The target was a DUF4926 domain-containing protein from the Terrabacteria group.

Target sequence: MKLYSDVILLCNLPEEGLYAGDIGTVVEQHHLEGLETGYSVEFFDLLGNTIAVATLPGSYLRSPTSADIPKVMILSEGSRP

Starting antibody Fv, with heavy (HC) and light (LC) chains each numbered sequentially: VH: DVQLQESGPGLVKPSQSLSLTCSVTGYFSARRQFQNWIRQFPGNKLEWMGYILSGGFTFYNPSLKNRVSITRDTSKNQFFLKLNSVTAEDTARYYCTRVGNGLIYWGQGTLVTVSA VL: DIVMTQSQKFMSTSVGDRVSITCKASQNVRRYVAWYQQKPGQSPKLLIYSATKRYTGVPDRFTGSGSGTDFTLTINNMKSEDLADYFCQQIYNGVFTFGAGTKLELK

Modelled complex:
């Protein structure tokens, strides 16, 4: 994940108020010996307000594709109140 | 004070491409901002066409299939819409928006007519 | 696509009235609905987002309510400047579908 790239959250983090399909921007990379690369990600609502900044392993994130956005954005059950 | 202005040809022939420019003036303090294109058909129906995210990735309305592209030139504070293979059904008023820090700014819209 | 239905194309009202405009989603969109006002010759203006949150500068006589599939925009103490078209929009998925609009008219 490159610094300042767009990313999609792959899992629910309800304690953070974050849910699978949420879109964020990588704001920091964390490289620790013997650990998966971590990322600090800033997540936004539709008006560009910051919802949260979370530090996450790279396995919780993916880069968006045009084919994936409608599927990821449509959740079969309500994920956010 | 932020202002958006759409510009481009008002008349486009069927099967050609329409190309629009959104020019942004004024100071917008948000470092992280994204831009949309939205169109309004005769009869007032609104359609979201797509957006470009702060990281540069684009998402498009699937109903436009592969006809639409959105690009930007950050050095000129501009972003662009291209719609290929137009028909009379693409006649609409086209709006651009800029979003960030809980704010949304709209252009005045530009009318594009698709006619032979 | 999620269809947003505004069943009333026109609504007749008077200054001072309480007006409620409804919008129904074809599937559960949680609270992810926005409302817009549009006057002739103007771009749409955001009034409400996330079903109930007023956008900056919007008078408190505008309120939004609902969740799931049924949503309402209410204007308390209707003013002449509130005569406009009103659109709902689902902001739940990346298609962001609009309703067809409701025009408020004077009786």
């Amino acid at each position: 994940m490159k610094l300042y790239s767009d990313v999609i959250l792959l899992c629910n983090l309800p304690e953070e108020g974050l849910y699978a399909g949420d879109i964020g921007t990588v704001v920091e990379q964390h490289h620790l010996e013997g650990l998966e690369t971590g990322y600090s990600v800033e997540f936004f609502d539709l008006l560009g307000n910051t919802i949260a900044v979370a530090t996450l392993p790279g396995s919780y994130l993916r880069s968006p594709t045009s084919a994936d956005i409608p599927k990821v954005m449509i959740l079969s059950e309500g994920s956010r109140p | 004070d932020v202002q958006l202005q759409e510009s481009g040809p008002g008349l486009v022939k069927p099967s050609q491409s329409l190309s629009l420019t959104c020019s942004v003036t004024g100071y917008f303090s948000a470092r992280r901002q994204f831009q949309n294109w939205i169109r309004q058909f005769p009869g007032n129906k609104l359609e979201w066409m797509g957006y470009i995210l702060s990281g540069g990735f684009t998402f498009y309305n699937p109903s436009l299939k592969n006809r639409v592209s959105i690009t930007r030139d950050t050095s000129k504070n501009q972003f662009f819409l291209k719609l290929n293979s137009v028909t009379a059904e693409d006649t609409a008023r086209y709006y651009c928006t800029r979003v960030g820090n809980g704010l949304i700014y709209w252009g005045q819209g530009t009318l594009v007519t698709v006619s032979a | 696509d999620i269809v947003m239905t505004q069943s009333q194309k026109f609504m007749s009202t008077s200054v001072g009235d309480r007006v409620s405009i409804t919008c129904k989603a074809s599937q559960n969109v949680r609270r992810y609905v926005a409302w817009y006002q549009q006057k002739p010759g103007q771009s749409p203006k955001l009034l409400i987002y996330s079903a109930t949150k007023r956008y900056t500068g919007v008078p408190d006589r505008f309120t939004g309510s609902g969740s799931g599939t049924d949503f309402t925009l209410t204007i308390n103490n209707m003013k002449s400047e509130d005569l406009a078209d009103y659109f709902c929009q689902q902001i739940y998925n990346g298609v962001f579908t609009f309703g067809a609009g409701t025009k408020l008219e004077l009786k």

All structures and binding effects here came from computation rather than measurement.

The first mutant changed HC Arg32 to Gly and LC Ile91 to Arg. The arginine had packed against target Glu42 and Phe44, forming a salt bridge with Glu42, and the isoleucine had rested on target Leu46. These mutations yielded a predicted binder equivalent to the starting design, which remained the baseline. Gly32 only grazed target Phe44 and Gly48, while Arg91 kept the Leu46 contact, probably through its aliphatic stem. The salt bridge seemed dispensable, although HC Arg31, newly against target Val27, may have compensated.

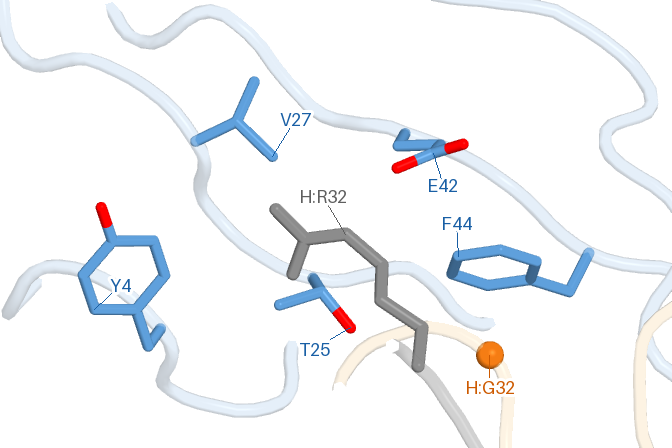
HC Arg32 to Gly near target Glu42 and Phe44, with the old side chain gray, the new one orange and target residues blue. Throughout, dashed lines are the polar contacts of just the one model drawn; a bond that most other predictions lack is treated as absent in the text.

HC Gly100, which brushed target Leu47 and Gly48, was changed to Leu, and LC Ile91, against target Leu46, to Tyr. Carrying both, the antibody was probably a weaker binder than the baseline. No reliable bound structure emerged. Either added bulk could have crowded the target's Leu46–Gly48 loop.

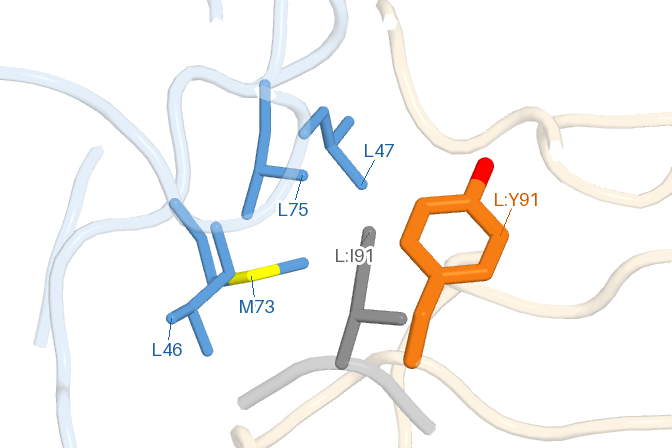
LC Ile91 to Tyr near target Leu46 and Leu47.

LC Arg31, which had no lasting contact with the target, was changed to Thr. This mutant's predicted binding paralleled the baseline's. Threonine made no lasting contact either, so there was apparently little to gain or lose.

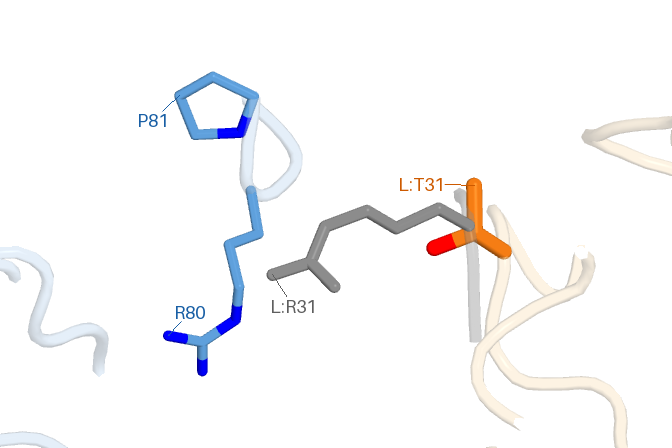
LC Arg31 to Thr near target Arg80 and Pro81.

LC Tyr49, a framework residue lying against target Leu47, was changed to Trp. The mutation yielded a tighter predicted binder and was carried forward. Tryptophan kept Leu47 and also reached target Asp45, so its broader ring probably covered more of this loop. Elsewhere, HC Trp48 met target Pro70 and LC Arg31 met target Glu77.

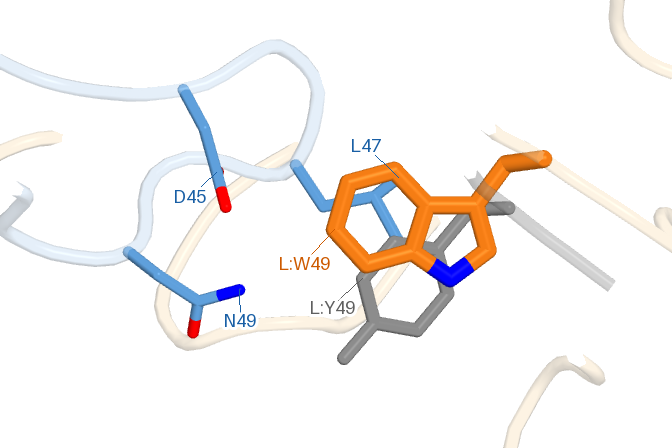
LC Tyr49 to Trp near target Asp45, Leu47 and Asn49.

HC Gln33, in CDR-H1 and without a stable target contact, was changed to Val. Carrying it, the antibody was probably no different a binder from the baseline, which stood. Valine found no partner either, and LC Tyr32 lost its contact with target Leu75 at no evident cost.

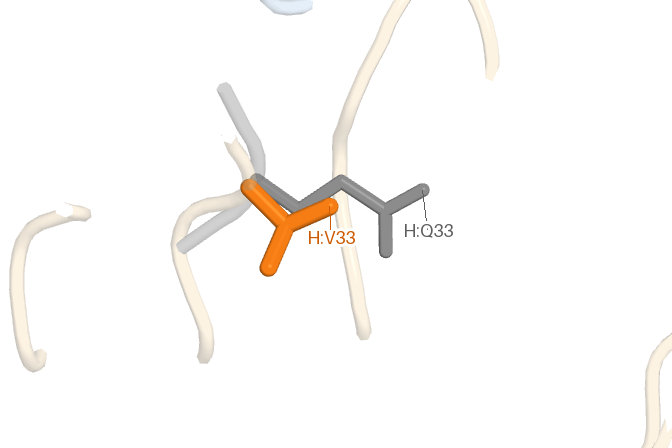
HC Gln33 to Val, with no target residue close enough to draw.

HC Gln33 to Val was then paired with HC Tyr51 to Ile, replacing a CDR-H2 ring that had lain against target Met73. The mutant's predicted binding outperformed the baseline, and both mutations were kept. Neither new residue touched the target consistently. HC Phe34 gained target Phe44, while several contacts disappeared, including HC Leu53 with target Ile23 and HC Trp48 with target Pro70. Since Val33 alone had been neutral, Ile51 apparently made the difference, by itself or with Val33. The loops may have resettled, but the contacts did not clearly explain the gain.

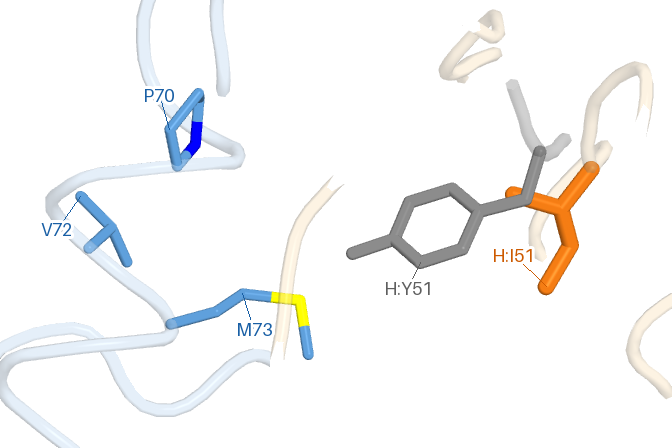
HC Tyr51 to Ile near target Pro70, Val72 and Met73.

HC Arg32, by now resting on target Thr25 and Phe44, was changed to His. This yielded a binder computed to be equivalent to the baseline, so arginine stayed. Histidine held both contacts, suggesting that they did not depend on arginine's length or charge.

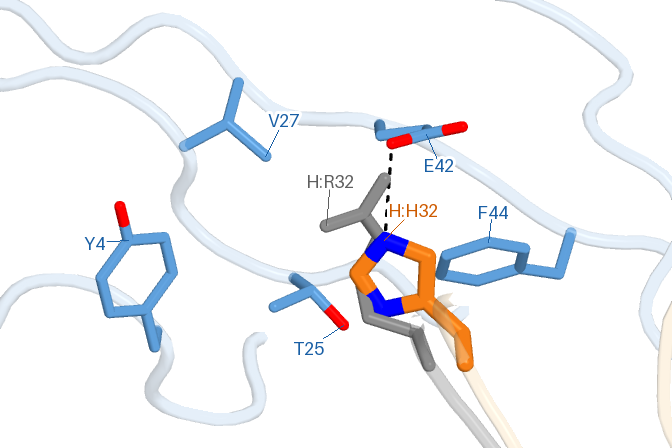
HC Arg32 to His near target Thr25, Glu42 and Phe44.

HC Ser54 to Lys was combined with LC Tyr55 to Ser. The serine had hydrogen-bonded to target Thr25, and the tyrosine had just skimmed target Leu47. Carrying the pair, the antibody was probably a far weaker binder than the baseline. It could not be placed on the target with confidence. Losing the hydrogen bond or the ring beside Leu47 might have been responsible.

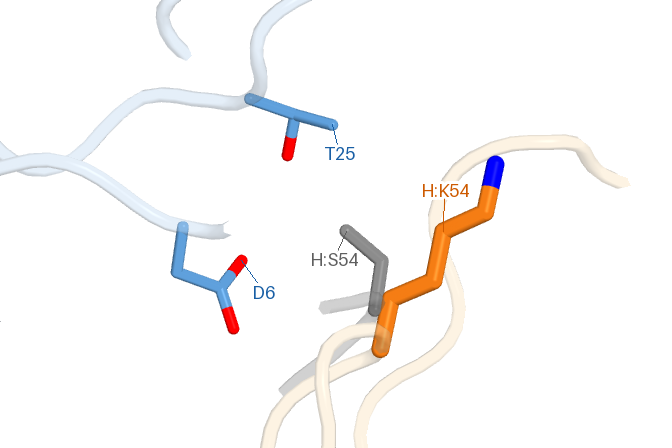
HC Ser54 to Lys near target Asp6 and Thr25.

HC Gly55 and HC Gly102 were both changed to Leu. Each had hydrogen-bonded through its backbone, Gly55 to target Asp6 and Gly102 to target Leu47 and Asn49. The mutant's predicted binding fell far below the baseline's, and no dependable complex was modelled. Glycine permits close approaches and backbone angles that leucine does not, so either loop may have been distorted.

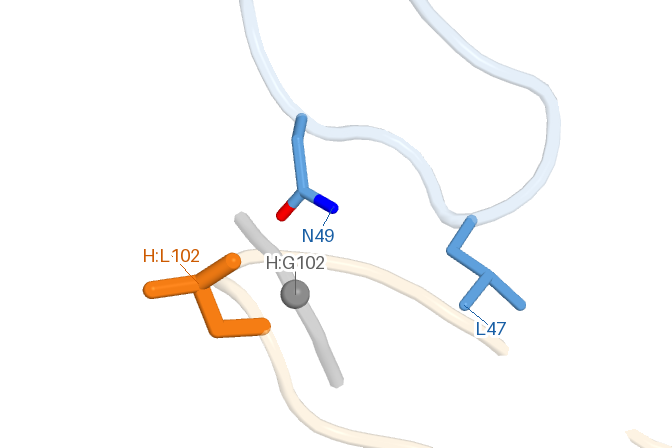
HC Gly102 to Leu near target Leu47 and Asn49.

HC Ser54 to Lys was tried alone, again replacing the hydroxyl bonded to target Thr25. It yielded a much looser predicted binder, with no trustworthy bound arrangement. This mutation was therefore enough to account for the earlier loss alongside LC Ser55. In this background, a long cationic side chain apparently could not stand in for serine.

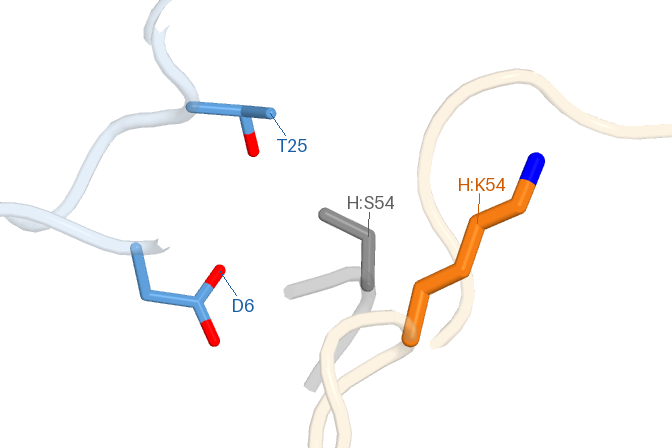
HC Ser54 to Lys near target Asp6 and Thr25.

HC Ser54 to Lys was next joined by HC Gln35 to Glu and HC Asn101 to Asp. Ser54 had bonded to target Thr25, Gln35 had no persistent contact, and Asn101 had shared a backbone hydrogen bond with target Gly48. Carrying all three, the antibody was probably a stronger binder, and it became the baseline. Lys54 now lay against target Thr25 and Phe44 and formed a salt bridge with Glu42. Asp101 kept the backbone bond, and Glu35 stayed out of contact. HC Arg31 also engaged target Glu42 and Thr50, while HC Val33 took up Phe44 as HC Arg32 left it. One or both acidic residues may have offset the added charge or shifted the loops, letting lysine reach the glutamate. The gain belonged to the combination.

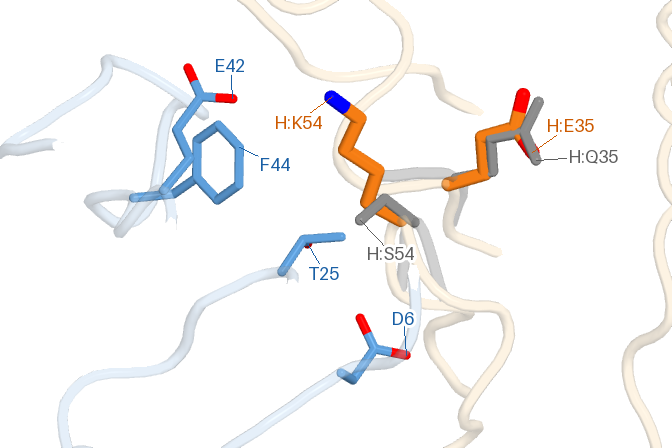
HC Ser54 to Lys and HC Gln35 to Glu, with target Asp6, Thr25, Glu42 and Phe44.

HC Gly102, backbone-bonded to target Leu47 and Asn49, was changed to Ala. LC Tyr32, which packed against and hydrogen-bonded to target Glu77, was changed to Phe. The mutant's predicted binding underperformed the baseline. Ala102 retained both backbone bonds, whereas Phe32 kept the packing but lost its hydrogen bond. The missing hydroxyl was a plausible cause, though strain from alanine could not be excluded.

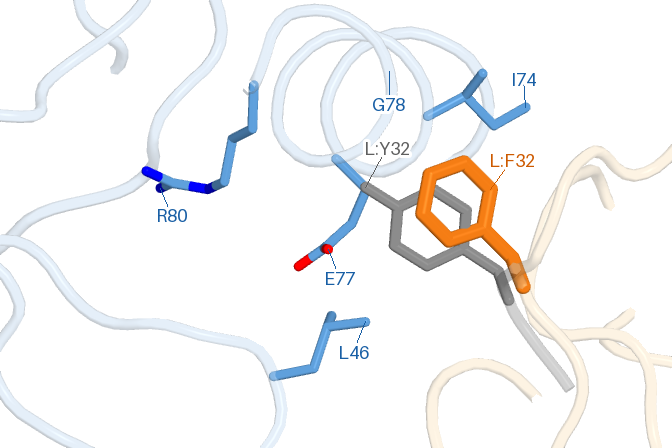
LC Tyr32 to Phe near target Leu46, Ile74 and Glu77.

HC Phe57 to Met was paired with LC Tyr55 to Phe. Phe57 had covered target Asp6, Pro64 and Thr65, with a backbone bond to Asp6, and Tyr55 now leaned on target Leu47. The mutations yielded a looser predicted binder. All those contacts survived, and LC Tyr32 even gained target Ile74, so contacts alone did not explain the loss. Flexible methionine may have fitted the proline less well than a flat ring, or the tyrosine hydroxyl may have mattered.

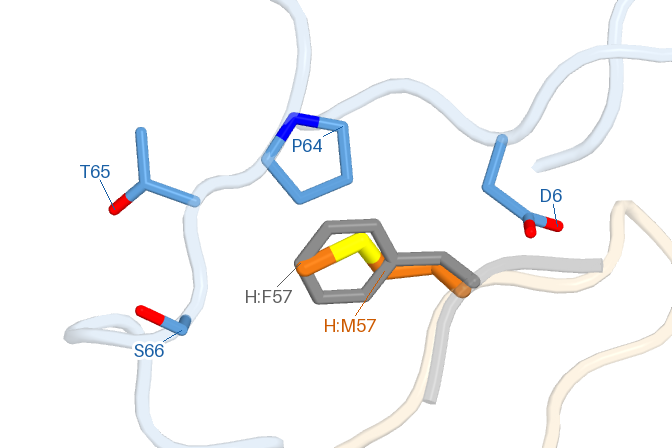
HC Phe57 to Met near target Asp6, Pro64 and Thr65.

LC Tyr92, in CDR-L3 and only in passing contact with target Pro70 and Ile74, was changed to Phe. The antibody was expected to bind no differently from the baseline, which was retained. Phenylalanine settled against target Glu77, but a nonpolar ring probably gained little beside a charged residue.

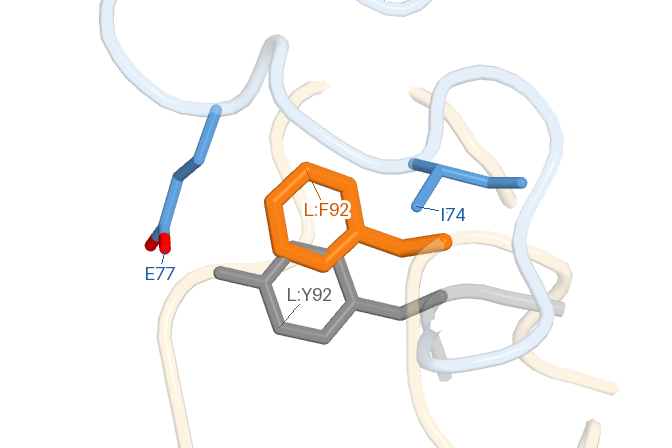
LC Tyr92 to Phe near target Ile74 and Glu77.

LC Asn93, which sat against target Ile74, was changed to Thr. Predicted binding paralleled the baseline's, and the mutation was not kept. Threonine only brushed target Ile69, Pro70 and Lys71, suggesting that the Ile74 contact had contributed little.

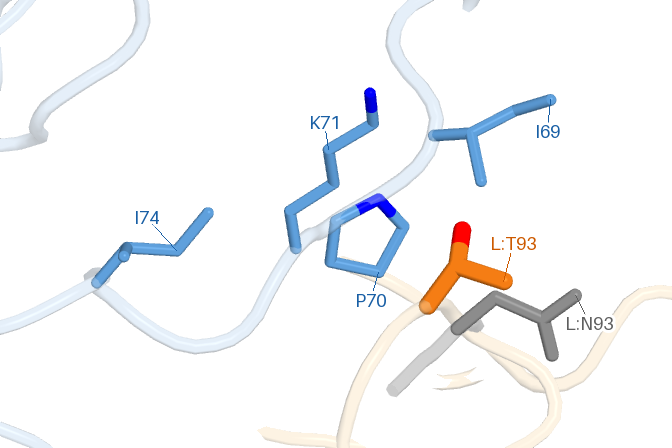
LC Asn93 to Thr near target Ile69, Pro70, Lys71 and Ile74.

HC Leu53 to Ile, HC Gly102 to Glu and HC Leu103 to Ile were made together. Leu53 had packed against target Asp6, Gly102 had backbone bonds to target Leu47 and Asn49, and Leu103 had grazed Leu47. These mutations yielded a far looser predicted binder, with no credible bound structure. Glutamate may have forced bulk and charge into a close backbone contact, though either isoleucine could have contributed. Every mutant replacing Gly102 had lost ground in the predictions, but none had changed it alone.

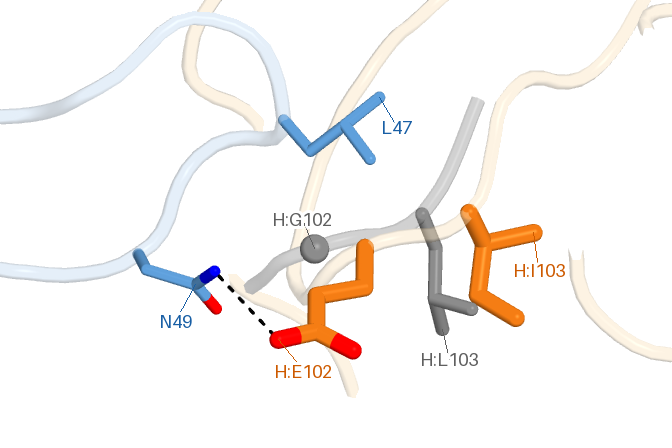
HC Gly102 to Glu and HC Leu103 to Ile near target Leu47 and Asn49.

The best design carried LC Tyr49 to Trp and five HC mutations: Gln33 to Val, Gln35 to Glu, Tyr51 to Ile, Ser54 to Lys and Asn101 to Asp. It was predicted to bind far better than the starting design, with moderate confidence in the modelled interface.

Final sequence: VH: DVQLQESGPGLVKPSQSLSLTCSVTGYFSARRVFENWIRQFPGNKLEWMGIILKGGFTFYNPSLKNRVSITRDTSKNQFFLKLNSVTAEDTARYYCTRVGDGLIYWGQGTLVTVSA VL: DIVMTQSQKFMSTSVGDRVSITCKASQNVRRYVAWYQQKPGQSPKLLIWSATKRYTGVPDRFTGSGSGTDFTLTINNMKSEDLADYFCQQIYNGVFTFGAGTKLELK

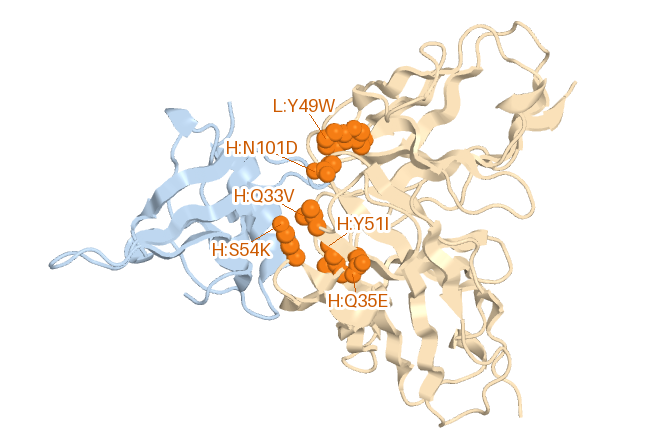
The final complex, with the target pale blue, the binder pale orange and side chains that differ from the start as orange spheres.

Overall, the predictions favored nonpolar cover for the target's Phe44–Leu47 stretch. LC Trp49, LC Leu46, LC Tyr55 and HC Val99 surrounded target Leu47, LC Ile91 and HC Phe34 met target Leu46, and HC Val33 and Phe34 met target Phe44. Backbone hydrogen bonds ran from HC Asp101 and Gly102 to target Leu47–Asn49, and from HC Gly55, Gly56 and Phe57 to target Asp6. The target's glutamates suited cationic or hydrogen-bonding partners: HC Arg31 and Lys54 at Glu42, and LC Arg31 and Tyr32 at Glu77.

The predictions argued against introducing HC Lys54 without its accompanying acidic mutations. More tentatively, because these changes were only tried in combinations, they argued against replacing HC Gly55, Gly100 or Gly102, or giving up the ring of HC Phe57 or the hydroxyl of LC Tyr32. HC position 32 and LC positions 92 and 93 appeared tolerant of the substitutions tried.